A nanobody on a bacterial AHSA1-type domain: replacements at the interface, one variant at a time

Target, an Activator of Hsp90 ATPase homologue 1/2-like C-terminal domain-containing protein from Bacteria: MWKAWTTERGIRSFFSPDCRVDFKVDGRFEIFFDTSAPEGLQGSEGMRILAMERERMFSFTWNAPPDNPAIRSQRTFVNVHLFPLSGTRTRLLFRNIGYGQGDEWRRALQYFKNAWGNVVLPRLMYYLENGQYDWENPPDLLDYRLYRAER
Binder, the starting nanobody (VHH): QVQLVESGGGSAQPGGSLRLSCAVSGSISRIVKMGWFRQAPGKQRELVARINRKGDKTNYADSVKGRFTISRDNGWNTVYLQSNSLKPEDSAVYYCNVVKQGGWFRILNNYWGQGTQVTVSS

Predicted complex (target, then binder):
């Protein structure tokens, strides 16, 4: 689990095949989702690692997609906490915090709840069990989803 | 967006064959999977067959293995289901499905056709 979040190979395996990361406190944590877009609109440009405690905790800032510009100029943050249960089992606690109030923030919360719970974290679980997520032939991750999408 | 139009449904006798087609129009970039699902009255929609974009990986429901074959054209505009050795239990509305990967987080989005009825006489 720890190496998936704290190595470039790990991040490229479940989060995005395109990233620029520097694994230290205040290091860059830039995950790109649209490399055809103009610079600054490709992903999490300007986001940073906030804290690292080896095999226990990893934290970074996060931003909204460009289609929500009012929120994109602001930051939330993510805390990933690892709790060892046994020699082979670890509990993951994932929190995305720092949301404001109002309709735009409520829409952003709903969007990120689906993105983390039904997309990114399911890919992490797949990667840990099966190895590299195949970006060109993605597996069905329905059994790993945390939330059901309506409609 | 993507528009899906099924054709080729209809009536068949047991042991017969039907070839279903799904025309895919609109933005076809980032399509990663195409497939067929079916839904009989009073039942949940179920996967029948699925093929990846490259065409080298297929998945079939156990109930149709060896009888049904999914394929697609080279332009990714049409997906086919060749349905052989039809049985009365194959009677259902058949839905074309396309999965696109795109946007933030590389989210997978499902697109569905209107459905085409397949009826196999008992």
């Amino acid at each position: 689990m720890w190496k998936a979040w704290t190595t470039e190979r790990g991040i490229r395996s479940f989060f995005s095949p395109d990233c620029r990361v520097d694994f230290k406190v205040d290091g860059r944590f830039e995950i790109f989702f649209d490399t055809s877009a103009p610079e600054g609109l490709q992903g999490s440009e300007g986001m940073r690692i906030l804290a690292m405690e080896r095999e226990r905790m990893f934290s970074f800032t996060w931003n909204a997609p460009p289609d929500n510009p009012a929120i994109r100029s602001q930051r939330t943050f993510v805390n990933v906490h690892l709790f060892p249960l046994s020699g082979t089992r670890t509990r993951l606690l994932f929190r995305n915090i720092g949301y404001g109030q109002g309709d735009e923030w409520r829409r952003a919360l709903q969007y990120f709840k689906n993105a983390w719970g039904n997309v990114v974290l399911p890919r992490l679980m797949y990667y840990l069990e099966n190895g590299q997520y195949d970006w060109e032939n993605p597996p069905d991750l329905l059994d790993y989803r945390l939330y059901r999408a309506e409609r | 967006q993507v528009q899906l139009v099924e054709s080729g449904g209809g009536s068949a006798q047991p042991g017969g064959s039907l070839r279903l087609s799904c025309a895919v129009s609109g933005s076809i970039s980032r399509i990663v999977k195409m497939g067929w699902f079916r839904q009989a009255p009073g039942k949940q929609r179920e996967l029948v067959a699925r093929i990846n974009r490259k065409g080298d990986k297929t998945n079939y429901a156990d109930s149709v293995k060896g009888r049904f074959t999914i394929s697609r054209d080279n332009g990714w505009n049409t997906v086919y289901l060749q349905s052989n050795s039809l049985k009365p239990e194959d009677s259902a509305v058949y839905y074309c499905n396309v999965v696109k990967q795109g946007g933030w987080f590389r989210i997978l989005n499902n697109y569905w056709g209107q459905g085409t009825q397949v009826t196999v006489s008992s």

Residues were numbered sequentially along each chain, so the nanobody numbers follow no antibody scheme. Structures and outcomes alike were computed, the outcomes from how a structure prediction model scored each interface; nothing was measured.

The site on the target was largely greasy and aromatic. Helix residues Phe15, Tyr111, Phe112, Ala115, Trp116, Val119 and Val120 lay close to Trp62 on a strand and Phe33 in a loop. Around them ran loops with a more mixed character: Gly43, Pro65 and Pro66 near the charged Arg72 on one side, Ser16, Pro17 and Trp135 on another, and the stretch from Glu136 to Pro138 at the edge.

The starting nanobody met this surface mainly with CDR3. Its Phe105 sat among the target's aromatic and aliphatic residues, and its backbone hydrogen-bonded to Arg123. Its Trp104 covered Phe33, Gly43, the two prolines and Arg72, while Arg106 lay on Pro17 and Trp135. From CDR1 and CDR2, Val32, Lys33 and Asn52 reached Pro138 and Asn137. Each variant below was built on the running best, which at first was this starting design.

The first variant, Arg30→Leu + Val32→Ile + Phe105→Ala, was predicted to bind the target less avidly than the running best, which stayed unchanged. In the running best, the binder's Arg30 only grazed the target's Phe33, Val32 rested on Pro138, and Phe105 filled the greasy center of the site. The model gave no dependable placement for the variant, so its new contacts could not be read. Alanine is much smaller than phenylalanine, and the lost bulk at 105 probably contributed, though the three replacements were never separated.

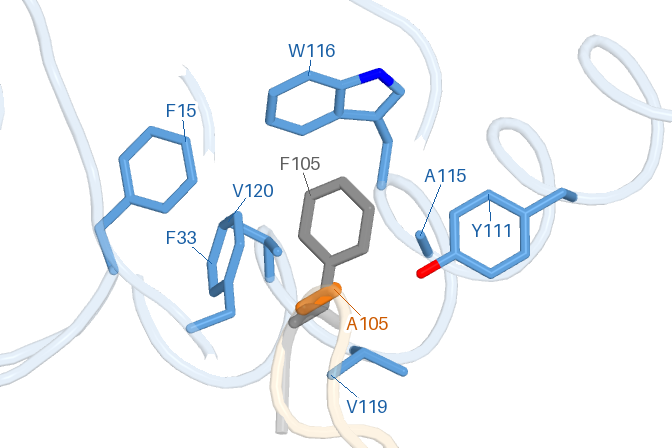
Close-up of Phe105→Ala, with the old side chain in gray, the new one in orange and target residues including Phe15, Phe33, Tyr111 and Trp116 in blue. The close-ups each come from a single predicted structure, whose polar contacts are dashed; a bond that most other predictions lack is treated as absent in the text.

Incorporating Gly103→Val + Trp104→Ala + Phe105→Ile + Arg106→Leu was predicted to reduce affinity by a large margin, and none of it was carried forward. Four neighbors in CDR3 had changed together. Before, Trp104 lay over Phe33, Pro65, Pro66 and Arg72 of the target, Phe105 held the center, Arg106 touched Pro17 and Trp135, and Gly103 merely brushed Phe33. The variant's pose was too uncertain to interpret. A likely factor was the loss of both large aromatic side chains at once.

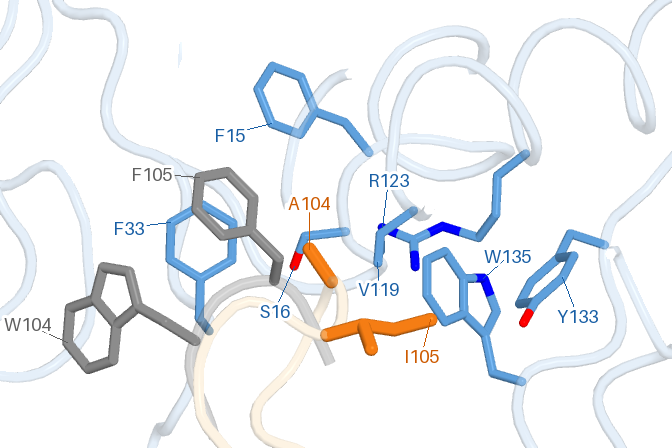
Close-up of Trp104→Ala and Phe105→Ile, with target residues including Phe15, Phe33, Arg123 and Trp135.

Gln101→Ile + Trp104→Phe against the target: unfavorable, by prediction, and the running best was kept. Gln101 had only light contact with Tyr133, Trp135 and Pro138, whereas Trp104 made broad contact around Phe33 and the prolines. No trustworthy pose came back. Phenylalanine offers less surface than tryptophan and, unlike it, no polar group, which may have weakened this side of the interface; the part played by Ile101 is unknown.

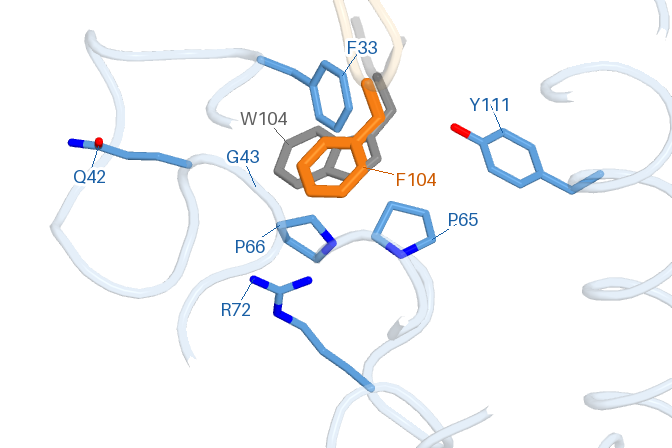
Close-up of Trp104→Phe, with target residues including Phe33, Pro65, Pro66 and Arg72.

The Arg30→Ile + Lys33→Met + Arg50→Asn + Phe105→Ile variant was expected to bind less avidly than the running best, so the starting design still stood. Lys33 had hydrogen-bonded to the backbone of the target's Pro138, and Phe105 had occupied the central pocket; Arg30 and Arg50 had made only marginal contact, with Phe33 and Asp140. The variant could not be placed with confidence. Isoleucine is shorter than phenylalanine and perhaps filled the center less well, but four simultaneous changes leave the cause open.

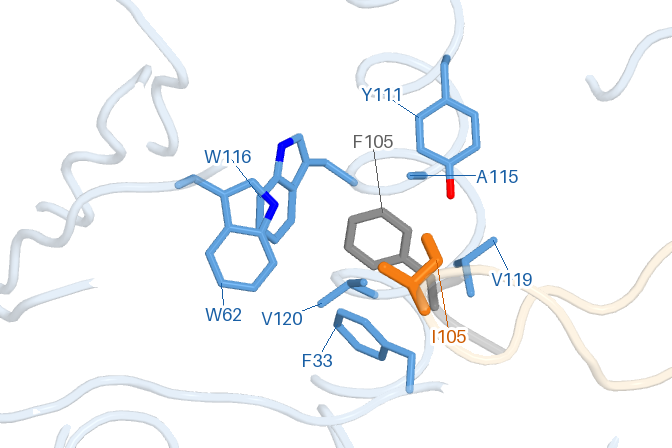
Close-up of Phe105→Ile, with target residues including Phe33, Trp62, Tyr111 and Trp116.

Incorporating Gln101→Met + Phe105→Met was not predicted to alter affinity, and neither replacement was carried forward. This time the pose was readable. Met105 still lay against Phe33, Trp62, Phe112, Ala115, Trp116 and Val120, and its backbone kept the hydrogen bond to Arg123, but contact with Phe15 and Tyr111 was gone. Met101 settled more firmly on Tyr133, Trp135 and Pro138. Methionine is long and nonpolar, so it could plausibly stand in for phenylalanine in a greasy pocket.

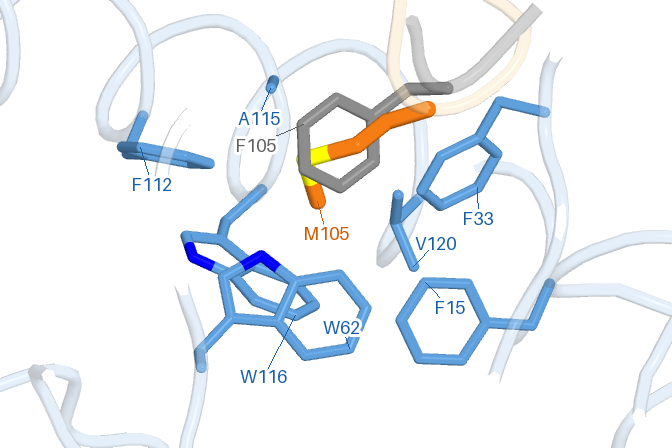
Close-up of Phe105→Met, with target residues including Phe15, Trp62, Phe112 and Trp116.

Gly103→Leu + Arg106→Phe + Leu108→Arg against the target: unfavorable, by prediction, and the running best did not change. Arg106 had lain on the target's Pro17 and Trp135, Leu108 on Pro138, and Gly103 close to Phe33. The new arrangement was not resolved. One possible reason is that Arg108 put a charge where a nonpolar side chain had met a proline; the other two replacements cannot be excluded.

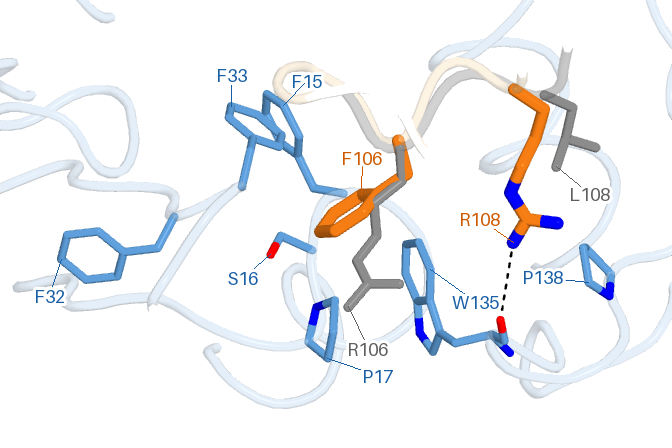
Close-up of Arg106→Phe and Leu108→Arg, with target residues including Ser16, Pro17, Trp135 and Pro138.

The Asn52→Ile + Trp104→Tyr + Arg106→His variant was predicted to bind the target far more avidly than the running best, and all three replacements were carried forward. Tyr104 stayed on Phe33, Gly43, Pro65 and Pro66, and its side chain now hydrogen-bonded to Arg72 and to the backbone of Gly43. His106 hydrogen-bonded to Ser16 while still touching Pro17 and Trp135. Ile52 kept its place on Asn137. Tyrosine combines an aromatic ring with a polar hydroxyl, which probably suited this mixed patch, though the gain belongs to the three together.

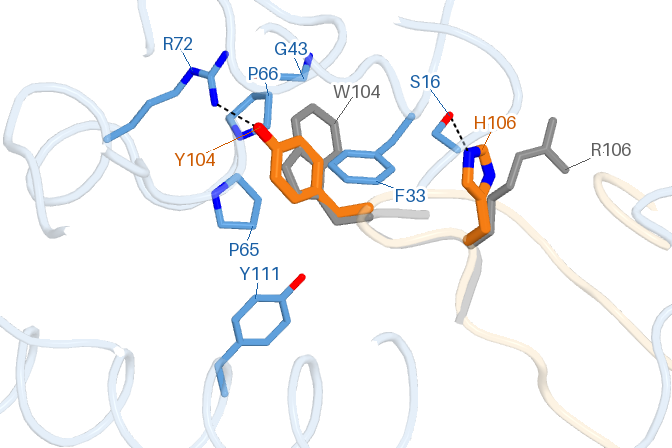
Close-up of Trp104→Tyr and Arg106→His, with target residues including Ser16, Phe33, Gly43 and Arg72.

Incorporating Tyr104→Lys + Phe105→Asn + Leu108→Ser was predicted to reduce affinity greatly, and the running best was retained. Tyr104 had made hydrogen bonds to Arg72 and the Gly43 backbone, Phe105 had filled the center, and Leu108 had touched Pro138. The model offered no reliable pose. Lysine carries the same positive charge as the target's Arg72, so repulsion there is a reasonable guess, alongside the shorter, polar Asn105.

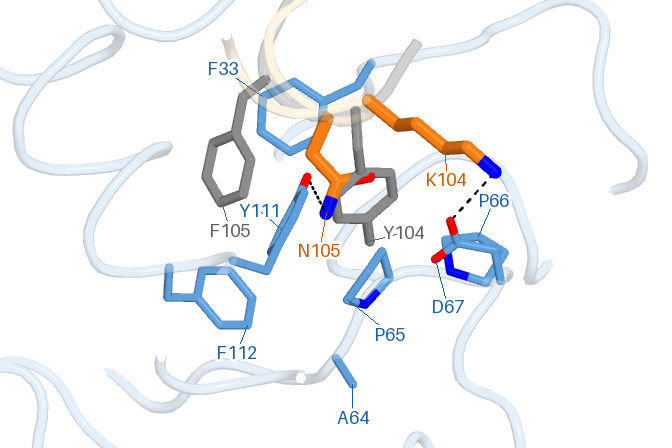
Close-up of Tyr104→Lys and Phe105→Asn, with target residues including Phe33, Pro65, Pro66 and Tyr111.

Lys33→Arg + Arg50→Leu + Tyr104→Thr against the target: unfavorable, by prediction, and nothing was carried forward. Here the contacts could be followed. Arg33 kept the hydrogen bonds Lys33 had made to Asn137 and the Pro138 backbone, and Arg50 had hardly met the target to begin with. Thr104 still touched Phe33 and Pro65 but lost the hydrogen bonds to Gly43 and Arg72. A new salt bridge between the binder's Arg30 and the target's Asp34 evidently did not compensate. Threonine is small and has no ring, which fits the reduced contact.

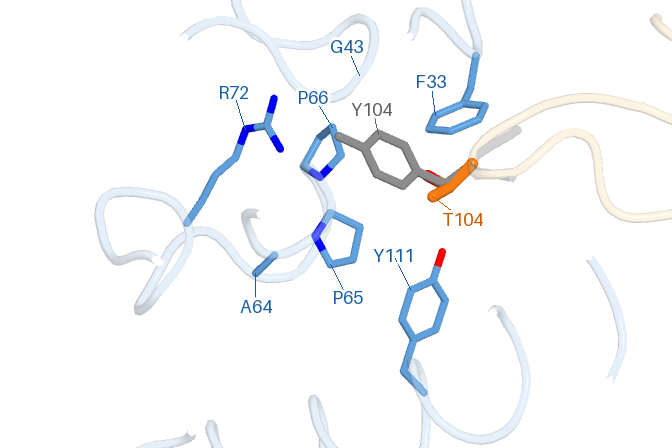
Close-up of Tyr104→Thr, with target residues including Phe33, Gly43, Pro65 and Arg72.

The Tyr104→Met + Phe105→Tyr + His106→Tyr + Leu108→Tyr variant was predicted to bind the target far less avidly than the running best, which remained in place. It altered the hydrogen-bonding Tyr104, the central Phe105, His106 with its bond to Ser16, and Leu108 on Pro138, all in one loop. No pose could be relied on. Methionine has neither the ring nor the hydroxyl of Tyr104, a probable loss near Arg72, but the three added tyrosines may have mattered as much.

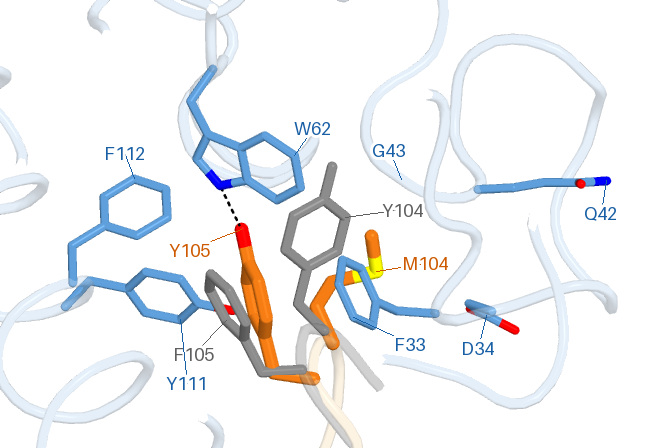
Close-up of Tyr104→Met and Phe105→Tyr, with target residues including Phe33, Gly43, Trp62 and Tyr111.

Incorporating Lys54→Ala + Phe105→Gln was predicted to boost affinity, and both replacements joined the running best. Gln105 stayed among Phe15, Phe33, Trp62, Phe112, Ala115, Trp116 and Val120, its side chain gained a hydrogen bond to Trp62, and its backbone kept the one to Arg123. Ala54 gave up the salt bridge Lys54 had made with the target's Glu136, though Ser29 and the backbone of Arg30 now hydrogen-bonded to that residue. Lys33 lost its hydrogen bonds. Glutamine is long enough to span much of the pocket and polar enough to bond within it, which may explain part of the gain.

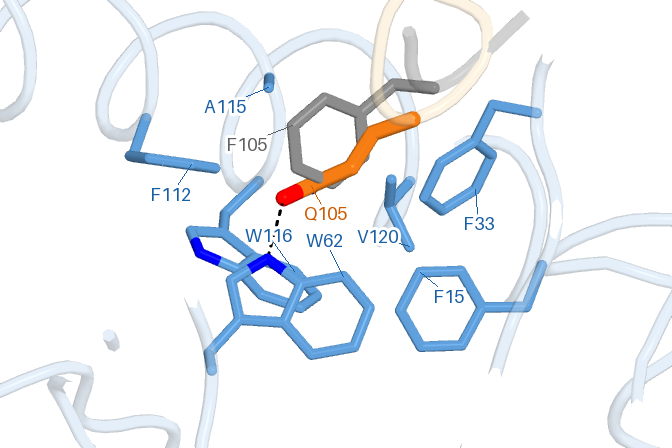
Close-up of Phe105→Gln, with target residues including Phe15, Phe33, Trp62 and Trp116.

Arg53→Glu + Gln101→Tyr + Tyr104→Phe + His106→Phe against the target: strongly unfavorable, by prediction, so the running best held. By now Tyr104 reached further, with side-chain hydrogen bonds to Asn63, Arg72 and the backbones of Gly43 and Ser44. Arg53 bonded to the backbone of Glu136, Gln101 to Tyr133, and His106 to Ser16. The variant's pose was unclear. Phenylalanine keeps the ring of tyrosine but cannot make its side-chain hydrogen bonds, a likely cost at 104, though not an isolated one.

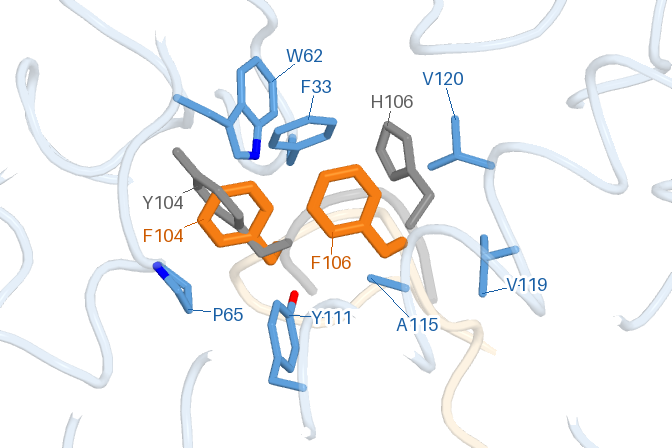
Close-up of Tyr104→Phe and His106→Phe, with target residues including Phe33, Trp62, Pro65 and Tyr111.

The Gly103→Pro + Tyr104→Asn + His106→Val variant was expected to bind far less avidly than the running best, and it was set aside. Gly103 had lightly touched Phe33 and Tyr111, Tyr104 had spread from Phe33 to Phe112, and His106 had bonded to Ser16. What replaced these contacts could not be determined. Asparagine is polar but much smaller than tyrosine and has no ring, so it probably covered less of the aromatic surface.

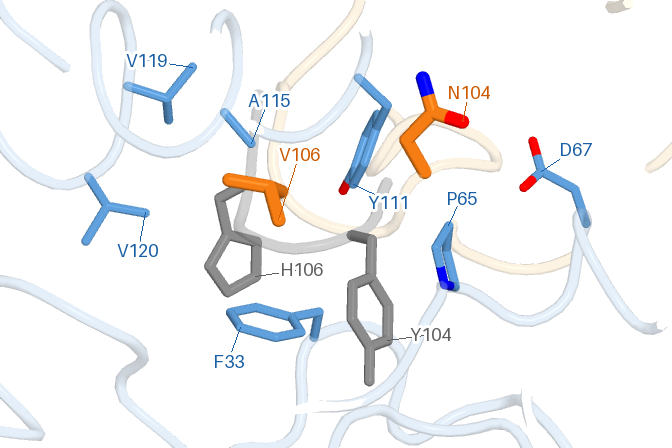
Close-up of Tyr104→Asn and His106→Val, with target residues including Phe33, Pro65, Tyr111 and Val119.

Incorporating Ala54→Met + Tyr104→Pro was predicted to reduce affinity greatly, leaving the running best as it was. Ala54 had only skimmed Asn137, Pro138 and Pro139, while Tyr104 was among the most heavily engaged side chains. The model did not settle on a pose. Proline has neither an aromatic ring nor a hydroxyl, so the loss of Tyr104 was the likelier cause, although Met54 was not tested alone.

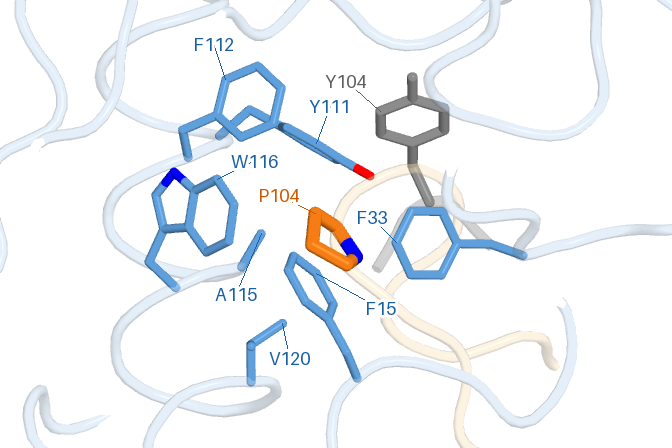
Close-up of Tyr104→Pro, with target residues including Phe15, Phe33, Tyr111 and Trp116.

Ser29→Asp + Arg50→Leu + Leu108→Val + Asn109→Thr against the target: favorable, by prediction, and all four were carried forward. The new side chains themselves did little: Asp29 lost the hydrogen bond Ser29 had made to Glu136, Leu50 and Val108 made only glancing contact, and Thr109 made none. Lys33, unchanged, regained its hydrogen bonds to Asn137 and the Pro138 backbone. That may have helped, but the contacts do not really account for the improvement.

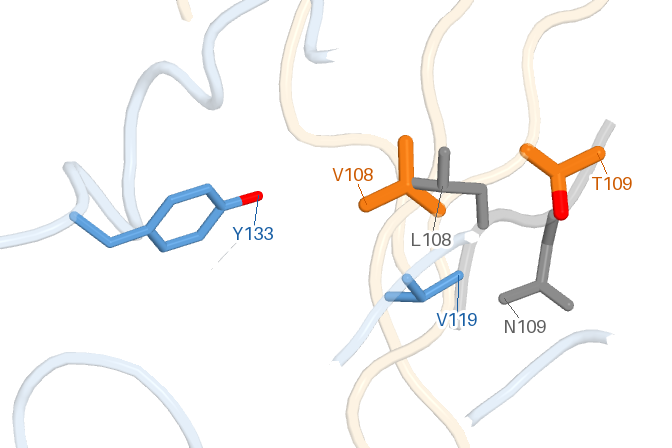
Close-up of Leu108→Val and Asn109→Thr, with target residues Val119 and Tyr133.

The Gln101→Tyr + Tyr104→Arg + Gln105→Tyr variant was predicted to bind the target far less avidly than the running best, which was kept. Gln101 had hydrogen-bonded to Tyr133 and the backbone of Trp135, Tyr104 to Asn63 and Arg72, and Gln105 to Trp62. No confident placement emerged for their successors. Arg104 would bring a positive charge toward the target's Arg72, a plausible source of repulsion, but all three positions had been well engaged.

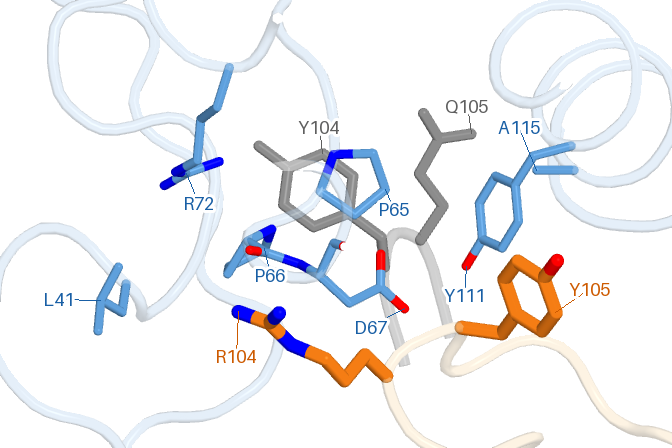
Close-up of Tyr104→Arg and Gln105→Tyr, the variant laid onto the earlier design's pose, with target residues including Pro65, Pro66, Arg72 and Tyr111.

Incorporating Ile52→Ala + Ala54→Gly + Val99→Ala + Tyr104→Arg was predicted to reduce affinity by a large margin, and the running best stood. Ile52 had rested on Asn137 and Ala54 on Glu136, Val99 had barely met Pro138, and Tyr104 had kept its wide set of contacts. The variant's interface was not defined. Like charges at Arg104 and Arg72 may again have been at fault, while the three trimmed side chains could have added to the loss.

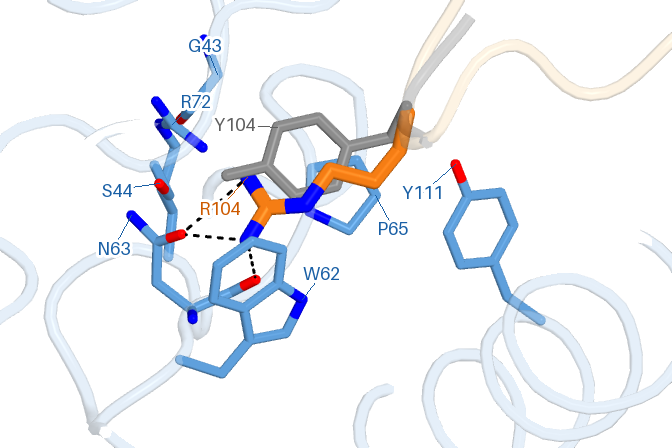
Close-up of Tyr104→Arg, with target residues including Gly43, Asn63, Arg72 and Tyr111.

The overall best was therefore the design that took in the Ser29→Asp + Arg50→Leu + Leu108→Val + Asn109→Thr replacements on top of the earlier gains, and it was predicted to bind far more avidly than the starting nanobody.

Final design: QVQLVESGGGSAQPGGSLRLSCAVSGSIDRIVKMGWFRQAPGKQRELVALIIRAGDKTNYADSVKGRFTISRDNGWNTVYLQSNSLKPEDSAVYYCNVVKQGGYQHIVTNYWGQGTQVTVSS

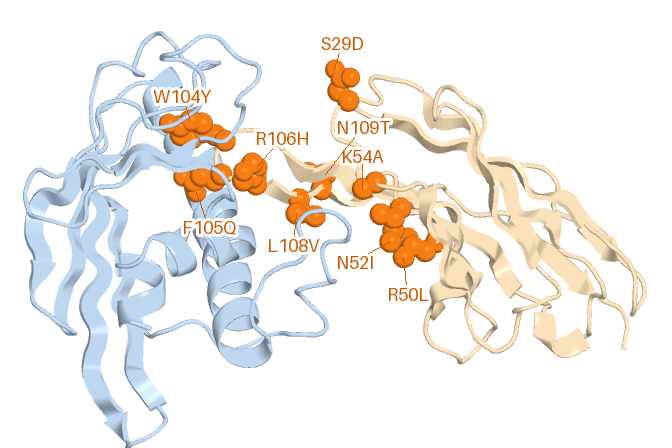
The whole final complex, with the target in pale blue, the binder in pale orange, and the side chains that differ from the start as orange spheres.

What the predictions favor for this target is a CDR3 that is aromatic and polar at once. Position 104 carries much of the interface and is best served by tyrosine, whose ring covers Phe33 and the prolines while its side chain bonds to Asn63, Arg72 and the Gly43 and Ser44 backbones. Lysine, arginine, threonine, methionine, phenylalanine, asparagine and proline there all appeared in weaker variants, always with companions; a positive charge facing Arg72 looks especially unpromising.

Position 105 needs a side chain long enough for the central pocket. Phenylalanine and methionine served about equally, and glutamine, which adds a bond to Trp62, came with a gain. Alanine, isoleucine, asparagine and tyrosine came only with losses. At 106, histidine is favored for its bond to Ser16, and leucine, phenylalanine, tyrosine and valine all fell in weaker variants. Gly103 is best left alone, since valine, leucine and proline each accompanied a loss.

At the edge, glutamine at 101 bonds to Tyr133 and Trp135, Lys33 reaches Asn137 and Pro138, and Ile52 rests on Asn137. These positions look supportive, but the evidence is thinner because their replacements were always tested in company. The same caution covers the whole account: most variants changed several residues together, so the safest lesson is to keep Tyr104, Gln105 and His106 together and vary the rest around them.